Side-chain replacements in a minibinder against a DUF4377 protein

A methionine on a helix of the target, flanked by a serine-glycine-glycine stretch and a tryptophan, formed the center of the site examined here. The target was the DUF4377 domain-containing protein of Aliidiomarina soli, possibly a single domain of it, and the binder was a helical miniprotein of 70 residues. All structures and binding outcomes were computed, and none came from an assay.

Target sequence: MSRHIKRMCFSLVFILAGCNSSENDEIDNAQVYQVEVAAKPTYAEPGTMHVNTLYVIATGLDGPDVRAGAITGFNHRFGSSYRLEIRRYPSTSSNEADYVHELVQVLEENEDPAGTVYEYPQVTLVDEPVYVNSQGSYMMGPYPFLCGEGVDCDTLVEMNQSGGVVRIELTLTGGDIPVTLTDWD

Starting binder sequence: MLEEYLEKAQRLHEEVLRSGDIGLFKDVYEEVLEALREGGFSEEDAEELMEFHRRMFREVFREIMERRRQ

In silico complex, binder last:
């Protein structure tokens, strides 16, 4: 009698935990996992990827990689590394196997040391890798930058679509716009 | 065939240098792209023409900017 009653009690507890079935059903199509985001964006040549000139991969620790720019609610700051918790689930508009990625929370954020130099040694000027946006800010892909003292950033922008190749040096100077273009040639 | 296009590209870059008009680099690049679209280049020769353009760009642009610093 007592052993069978104990098994029935476990079954009843499992049935009461069936109140979790609505939460489990909502979670079944979503994966929550951590990703790491590097401080230095990667340069992509024009026409080789569906990205702006600069991008960064959020590398999955327990799940798939995703472009950081495709994580809803997350804005990567140039020169800062992150560990994020994100949620991944199928897109409601998926005629393809598309997924949505959403920021759940920022677990860690670390700015690189002041004065860190980020070099891009072969930026191709076949489109507009560096431009001035409608607000008058210098941009490299999705990232704003300040033009360093004595640096001719306007000539760099003028060389867009010239077919040339340049080296660009961005330095972590901090503030609202964290990087400054300190040299190019 | 490739040599003819290299010579043309060189003359165009020399015109950019002589004029000091960096805006002309876009016109030179368009001529290089037109040559590539006309075809007849092996993949190796097409890469060589593009590499020549990039090298001349760097040399000519550096010279023009040095002149402007005077």
């Amino acid at each position: 009698m007592s052993r069978h009653i104990k098994r029935m009690c476990f079954s009843l507890v499992f049935i009461l935990a069936g109140c979790n079935s609505s939460e489990n059903d909502e979670i079944d199509n979503a994966q929550v996992y951590q990703v790491e985001v590097a401080a230095k964006p990667t340069y992509a040549e024009p026409g080789t990827m569906h990205v702006n000139t600069l991008y960064v991969i959020a590398t999955g620790l327990d799940g798939p990689d995703v472009r950081a720019g495709a994580i809803t609610g997350f804005n990567h700051r140039f020169g800062s590394s992150y560990r994020l918790e994100i949620r991944r689930y199928p897109s409601t508009s998926s005629n393809e196997a598309d997924y949505v990625h959403e920021l759940v929370q920022v677990l860690e954020e670390n700015e690189d040391p002041a004065g860190t130099v980020y070099e891009y040694p072969q930026v191709t000027l076949v489109d507009e890798p560096v431009y001035v946006n409608s607000q008058g800010s210098y941009m490299m892909g999705p990232y704003p930058f300040l033009c360093g003292e004595g640096v001719d950033c306007d000539t760099l922008v003028e060389m867009n679509q010239s077919g040339g190749v340049v080296r660009i040096e961005l330095t972590l100077t901090g503030g609202d716009i964290p990087v400054t273009l300190t040299d190019w040639d | 065939m490739l040599e003819e296009y290299l010579e043309k590209a060189q003359r165009l870059h020399e015109e950019v240098l002589r004029s000091g008009d960096i805006g002309l680099f876009k016109d030179v690049y368009e001529e290089v792209l037109e040559a590539l679209r006309e075809g007849g280049f092996s993949e190796e020769d097409a890469e060589e023409l593009m590499e020549f353009h990039r090298r001349m760009f760097r040399e000519v642009f550096r010279e023009i900017m040095e002149r402007r610093r005077q």

In the starting model, the binder's I22 and F25, on helix 2, and F57 and F61, on helix 3, surrounded the target's M159. F57 also reached target G164, and F61 reached W184. Binder Y29 lay against target V126, S162 and G163, while binder H53 touched G163 and hydrogen-bonded to the S162 backbone. Binder R54 rested on target V165. Each mutant carried its replacements in the binder and was made from, and compared with, the best design so far.

For M65Q, predicted binding to the target was about the same. Neither the methionine nor the more polar glutamine at this helix 3 position made a steady target contact, so there was apparently little to gain or lose. The starting design was retained.

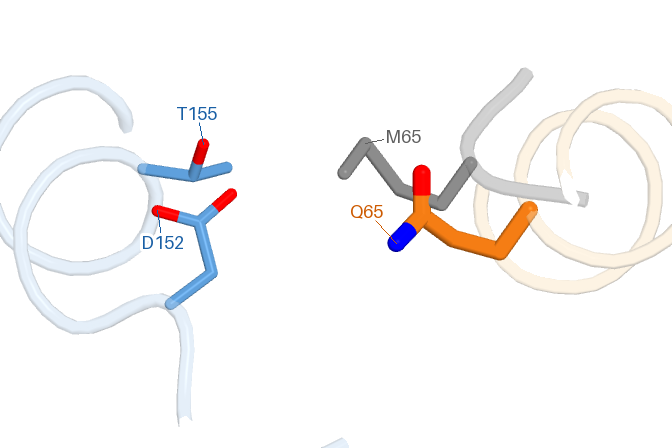
M65Q with target D152 and T155, showing the old side chain in gray, the new one in orange and target residues in blue. In every panel, a dashed line is a polar contact in that particular model; the text goes by what most predictions agree on, which may be fewer bonds.

I22T impaired predicted binding. The isoleucine had rested against target M159, whereas threonine only grazed S162. Threonine is smaller and carries a hydroxyl, which probably made it a poor partner for the nonpolar methionine side chain. The replacement was dropped.

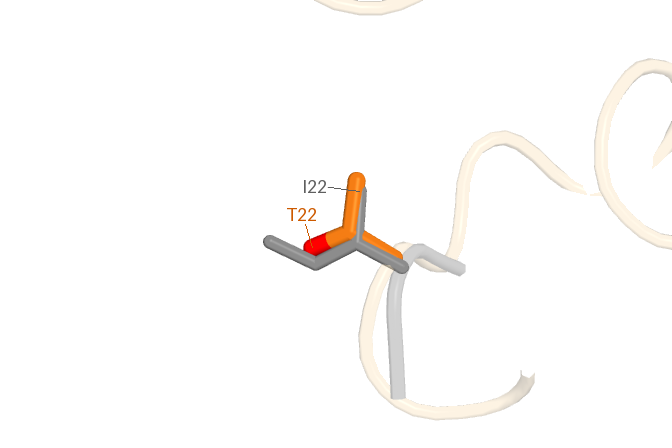
I22T, with the old binder laid onto the new pose and no target residue near enough to draw.

The short answer for Y29K was likely much worse binding. The tyrosine had covered target V126, S162 and G163, and with lysine the binder could not be placed reliably on the target. Glycine leaves the backbone exposed, offering a surface that a flat ring can plausibly cover better than a flexible, charged chain. Y29 stayed.

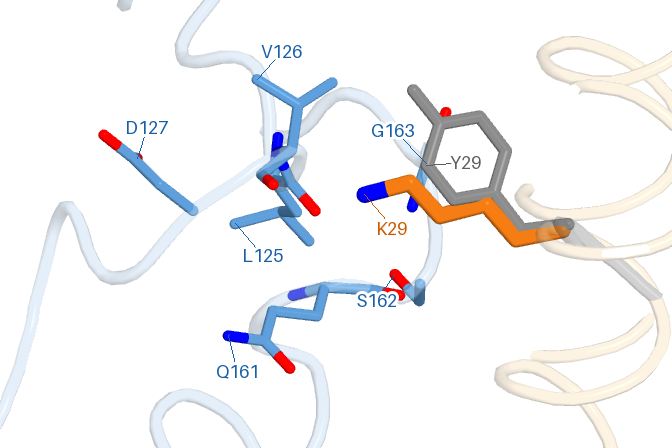
Y29K laid onto the earlier design's pose, with target residues including V126, S162 and G163.

In the modelled complex, the E4R mutant bound more favorably than the best design so far. Position 4, on helix 1, had no steady target contact with either side chain, although binder K26 now leaned against target Q161. The charge reversal may have acted indirectly, as the target is rich in acidic residues, but the contacts did not establish a cause. E4R was carried forward.

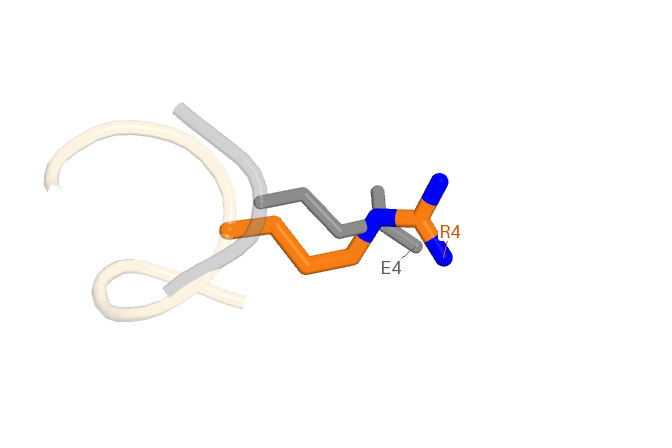
E4R, with no target residue near enough to draw.

For E43D, computed binding was essentially unchanged. This helix 3 replacement kept the negative charge on a shorter side chain, and neither residue engaged the target steadily. The contact between binder K26 and target Q161 disappeared without evident cost. The E4R design remained the best so far.

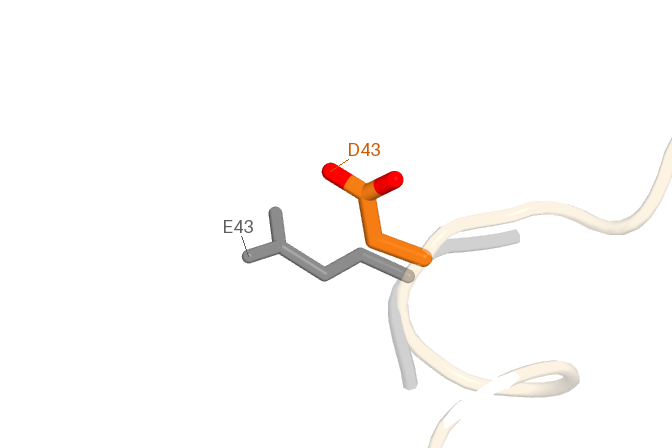
E43D, with no target residue near enough to draw.

Y29Q+M65L greatly impaired predicted binding. In the parent design, Y29 had lain over target V126, S162 and G163, and M65 had come to touch T155; the mutant had no dependable pose. The two effects could not be separated, although the result resembled that of Y29K and was consistent with a need for the ring. Neither replacement was kept.

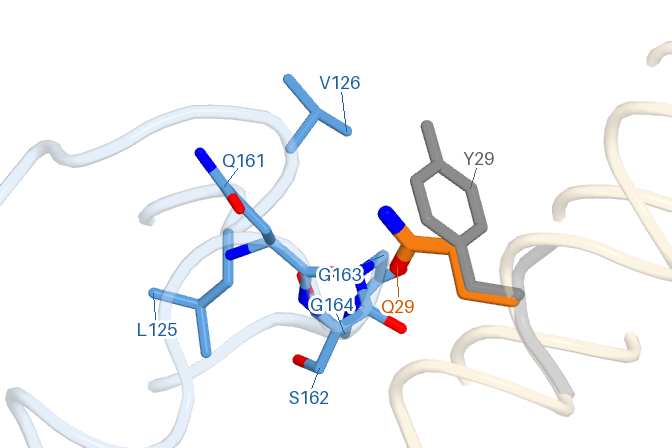
Y29Q laid onto the earlier design's pose, with target residues including V126, S162 and G163.

The verdict on K26V was likely worse binding. Valine, like lysine, touched target Q161, but contacts were lost elsewhere, between binder I22 and target E158 and between binder F61 and target T155. A short, branched side chain on helix 2 may have shifted how the binder sat against the target helix, and it also removed a positive charge from the vicinity of the acidic E158. Lysine was retained.

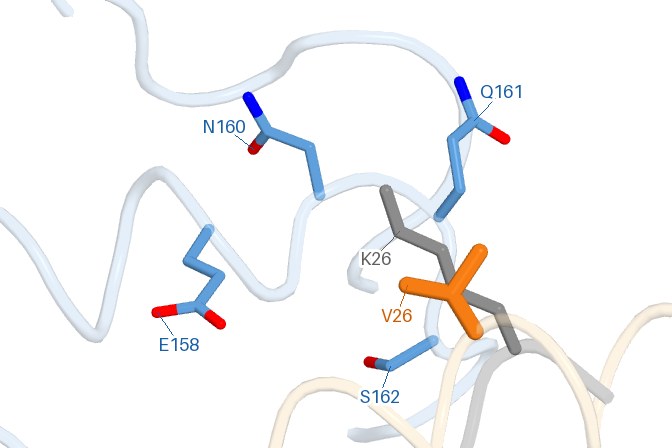
K26V with target E158, N160, Q161 and S162.

In the calculations, the Y29L+F61K mutant bound far less favorably than the best design so far. No reliable pose emerged to replace the contacts of Y29 with target V126, S162 and G163, or those of F61 with T155, M159 and W184. The pair removed two aromatic rings and introduced a charge where the parent had faced largely nonpolar side chains. Either change could have been responsible, and both were discarded.

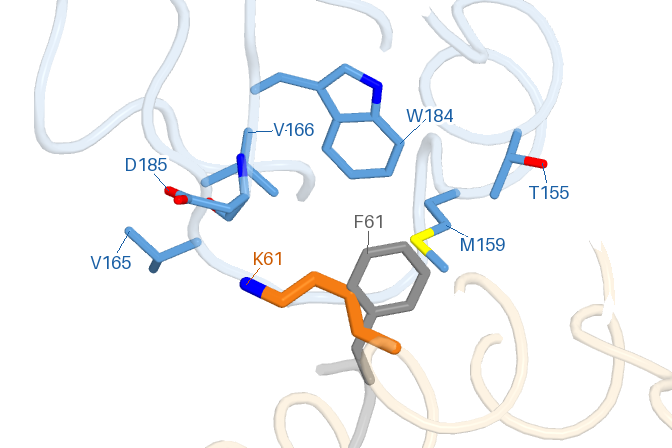
F61K with target residues including T155, M159 and W184.

For F57Y+F61V, predicted binding was much lower. F57 had lain against target M159, S162 and G164, and F61 against T155, M159 and W184, but the mutant's position on the target was uncertain. Adding a hydroxyl to one ring and reducing the other to a small branched group may have disrupted helix 3's cover of M159. The individual contributions were unresolved, and the pair was dropped.

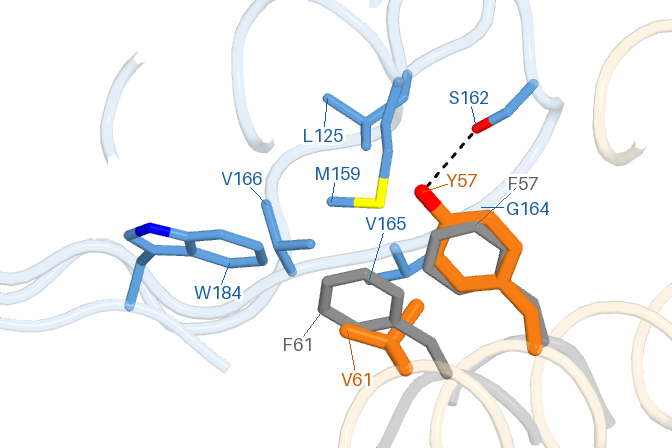
F57Y+F61V with target residues including M159, S162, G164 and W184.

G23S+F61L improved predicted binding. Serine at position 23, on helix 2, only brushed target E158, as glycine had. Leucine at 61 kept the contacts with M159 and W184 but gave up T155. Binder F25 also lost its contact with M159, and Y29 its contact with V126, so broader contact did not explain the gain. Leucine may have fitted between the methionine and tryptophan more easily, and serine generally suits a helix better than glycine, but this mutant could not distinguish the two effects. Both replacements joined E4R in the best design so far.

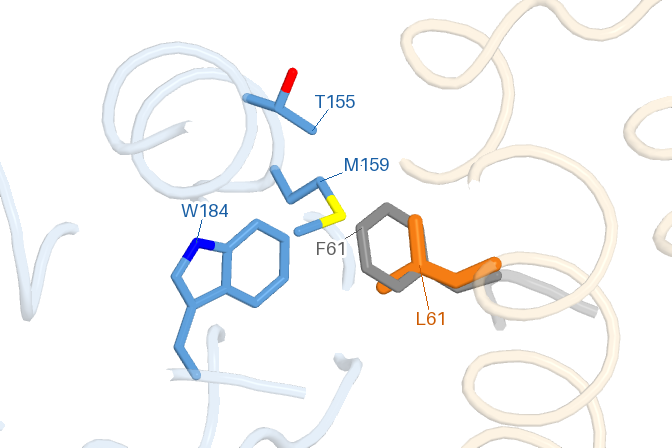
F61L with target T155, M159 and W184.

In short, F57Y alone meant likely much worse binding. Tyrosine preserved the contacts with target M159, S162 and G164 and added a hydrogen bond to S162, but lost the contact that phenylalanine had made with L125. The new bond possibly failed to repay the cost of bringing a hydroxyl out of water into a close-fitting, partly nonpolar site. F57 was retained.

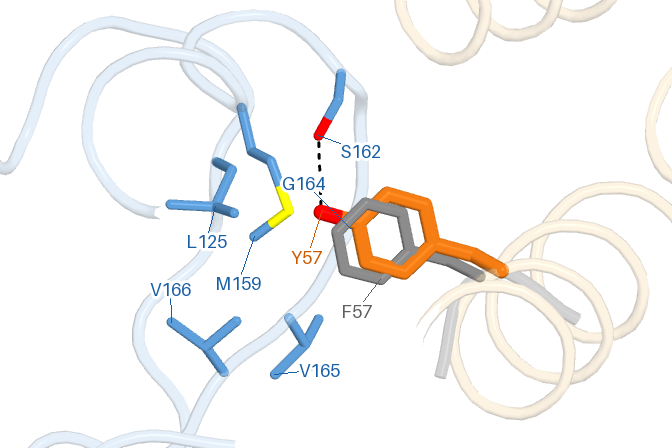
F57Y with target residues including L125, M159, S162 and G164.

In the modelled complex, the H53Y+R58I mutant bound far less favorably than the best design so far. Tyrosine at 53 reproduced the histidine's hydrogen bond to the target S162 backbone and its contact with G163. Further along helix 3, R58 had hydrogen-bonded to the backbone of target P121, a bond that the isoleucine side chain cannot make, and I58 only skimmed V165. Binder M65 gained a contact with target D152. The lost bond was a possible cause, but the pairing left this open, and neither replacement was kept.

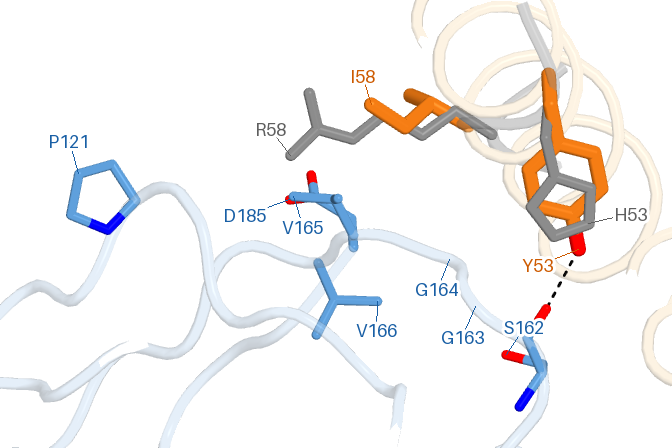
H53Y+R58I with target residues including P121, S162, G163 and V165.

For H53Y by itself, predicted binding was also much lower. The bond to the target S162 backbone and the contact with G163 again persisted, and binder R68 gained a hydrogen bond to target T155, so the contacts did not account for the loss. The larger ring may have fitted poorly against the target backbone. H53Y was thus enough to cause a large predicted loss, leaving the effect of R58I unknown. Histidine stayed.

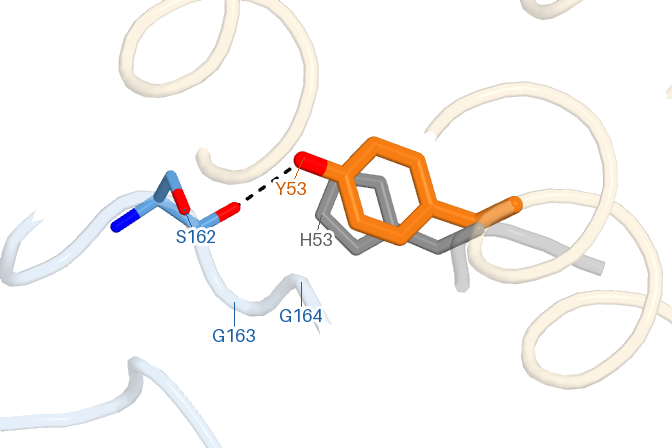
H53Y with target S162, G163 and G164.

The reversion L61F sharply impaired predicted binding. Phenylalanine touched target M159 and W184 just as leucine had, and binder Y29 regained its contact with V126. Because S23 was present in both designs, this comparison isolated a preference for leucine, suggesting that F61L had contributed to the gain from G23S+F61L. The contacts offered no clear reason, though a better fit of the smaller side chain remained plausible. L61 was retained.

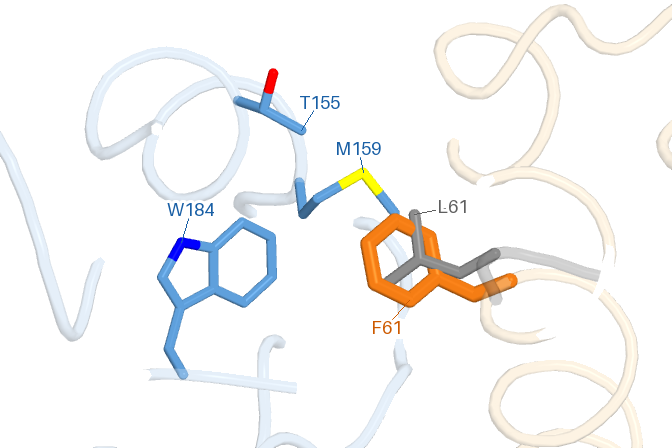
L61F with target T155, M159 and W184.

For F25N, the short version was likely much worse binding. F25 had only grazed target S162 in the parent design, yet the asparagine mutant yielded no trustworthy pose. The ring, which had touched M159 in the starting model, may have supported the binder's own helices or its neighbors at the interface in a way that a small polar group could not. The replacement was dropped.

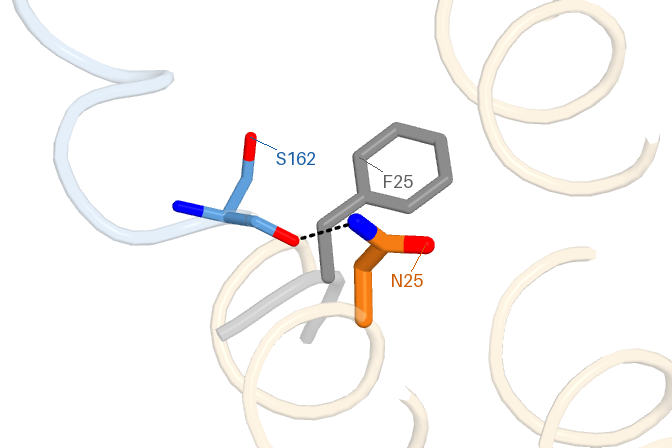
F25N with target S162.

In the calculations, the I22V mutant bound more favorably than the best design so far. Valine kept the isoleucine's contacts with target T155 and E158 and added M159. Binder F25 now lay against M159 and S162, and R68 hydrogen-bonded to T155. Removing one methyl group may have let helix 2 settle closer to the target helix. Valine resembles threonine in shape, so the contrast with I22T pointed to a need for nonpolar character, although the two were tested in different backgrounds. I22V was carried forward.

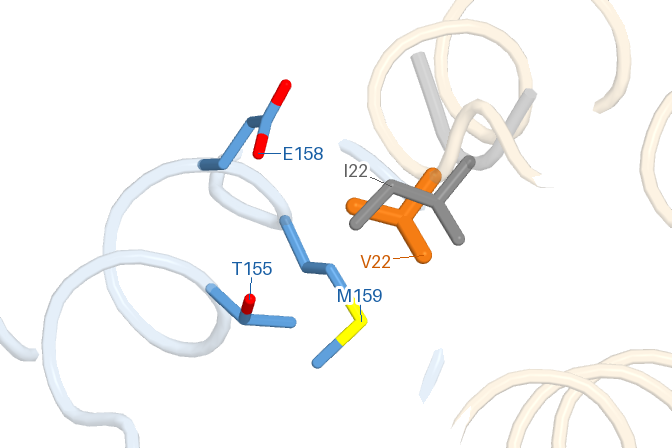
I22V with target T155, E158 and M159.

The best design overall was E4R+I22V+G23S+F61L. Its predicted binding was far better than that of the starting design, and its interface was modelled with confidence.

Final binder sequence: MLERYLEKAQRLHEEVLRSGDVSLFKDVYEEVLEALREGGFSEEDAEELMEFHRRMFREVLREIMERRRQ

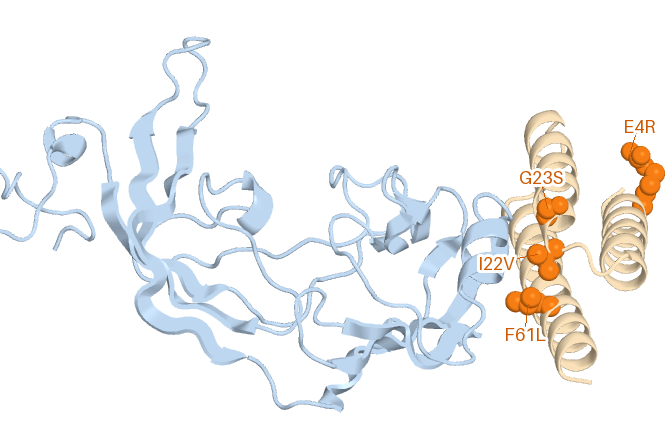
The whole final complex, with the target in pale blue, the binder in pale orange and the side chains that differ from the start as orange spheres.

Overall, the predictions favored a nonpolar enclosure for target M159, formed by binder positions 22, 25, 57 and 61. Moderately sized aliphatic side chains did best at 22 and 61, with valine against the target helix and leucine beside M159 and W184, while phenylalanine was favored at 25 and 57. Along target S162 and G163, the predictions favored tyrosine at 29 and histidine at 53, the latter bonded to the backbone.

At the rim, they favored lysine over valine at 26, where it finally hydrogen-bonded to target Q161, and away from the interface they favored arginine over glutamate at 4. Binder R54 against target V165, and R68 in a salt bridge with D152 and a hydrogen bond with T155, were part of the final model but were never varied. Neither was binder D21, whose negative charge sat close to that of target E158. The predictions argued against polar side chains around M159, loss of the ring at 29, and larger rings at 53, 57 or 61, even where these preserved contacts or added a hydrogen bond.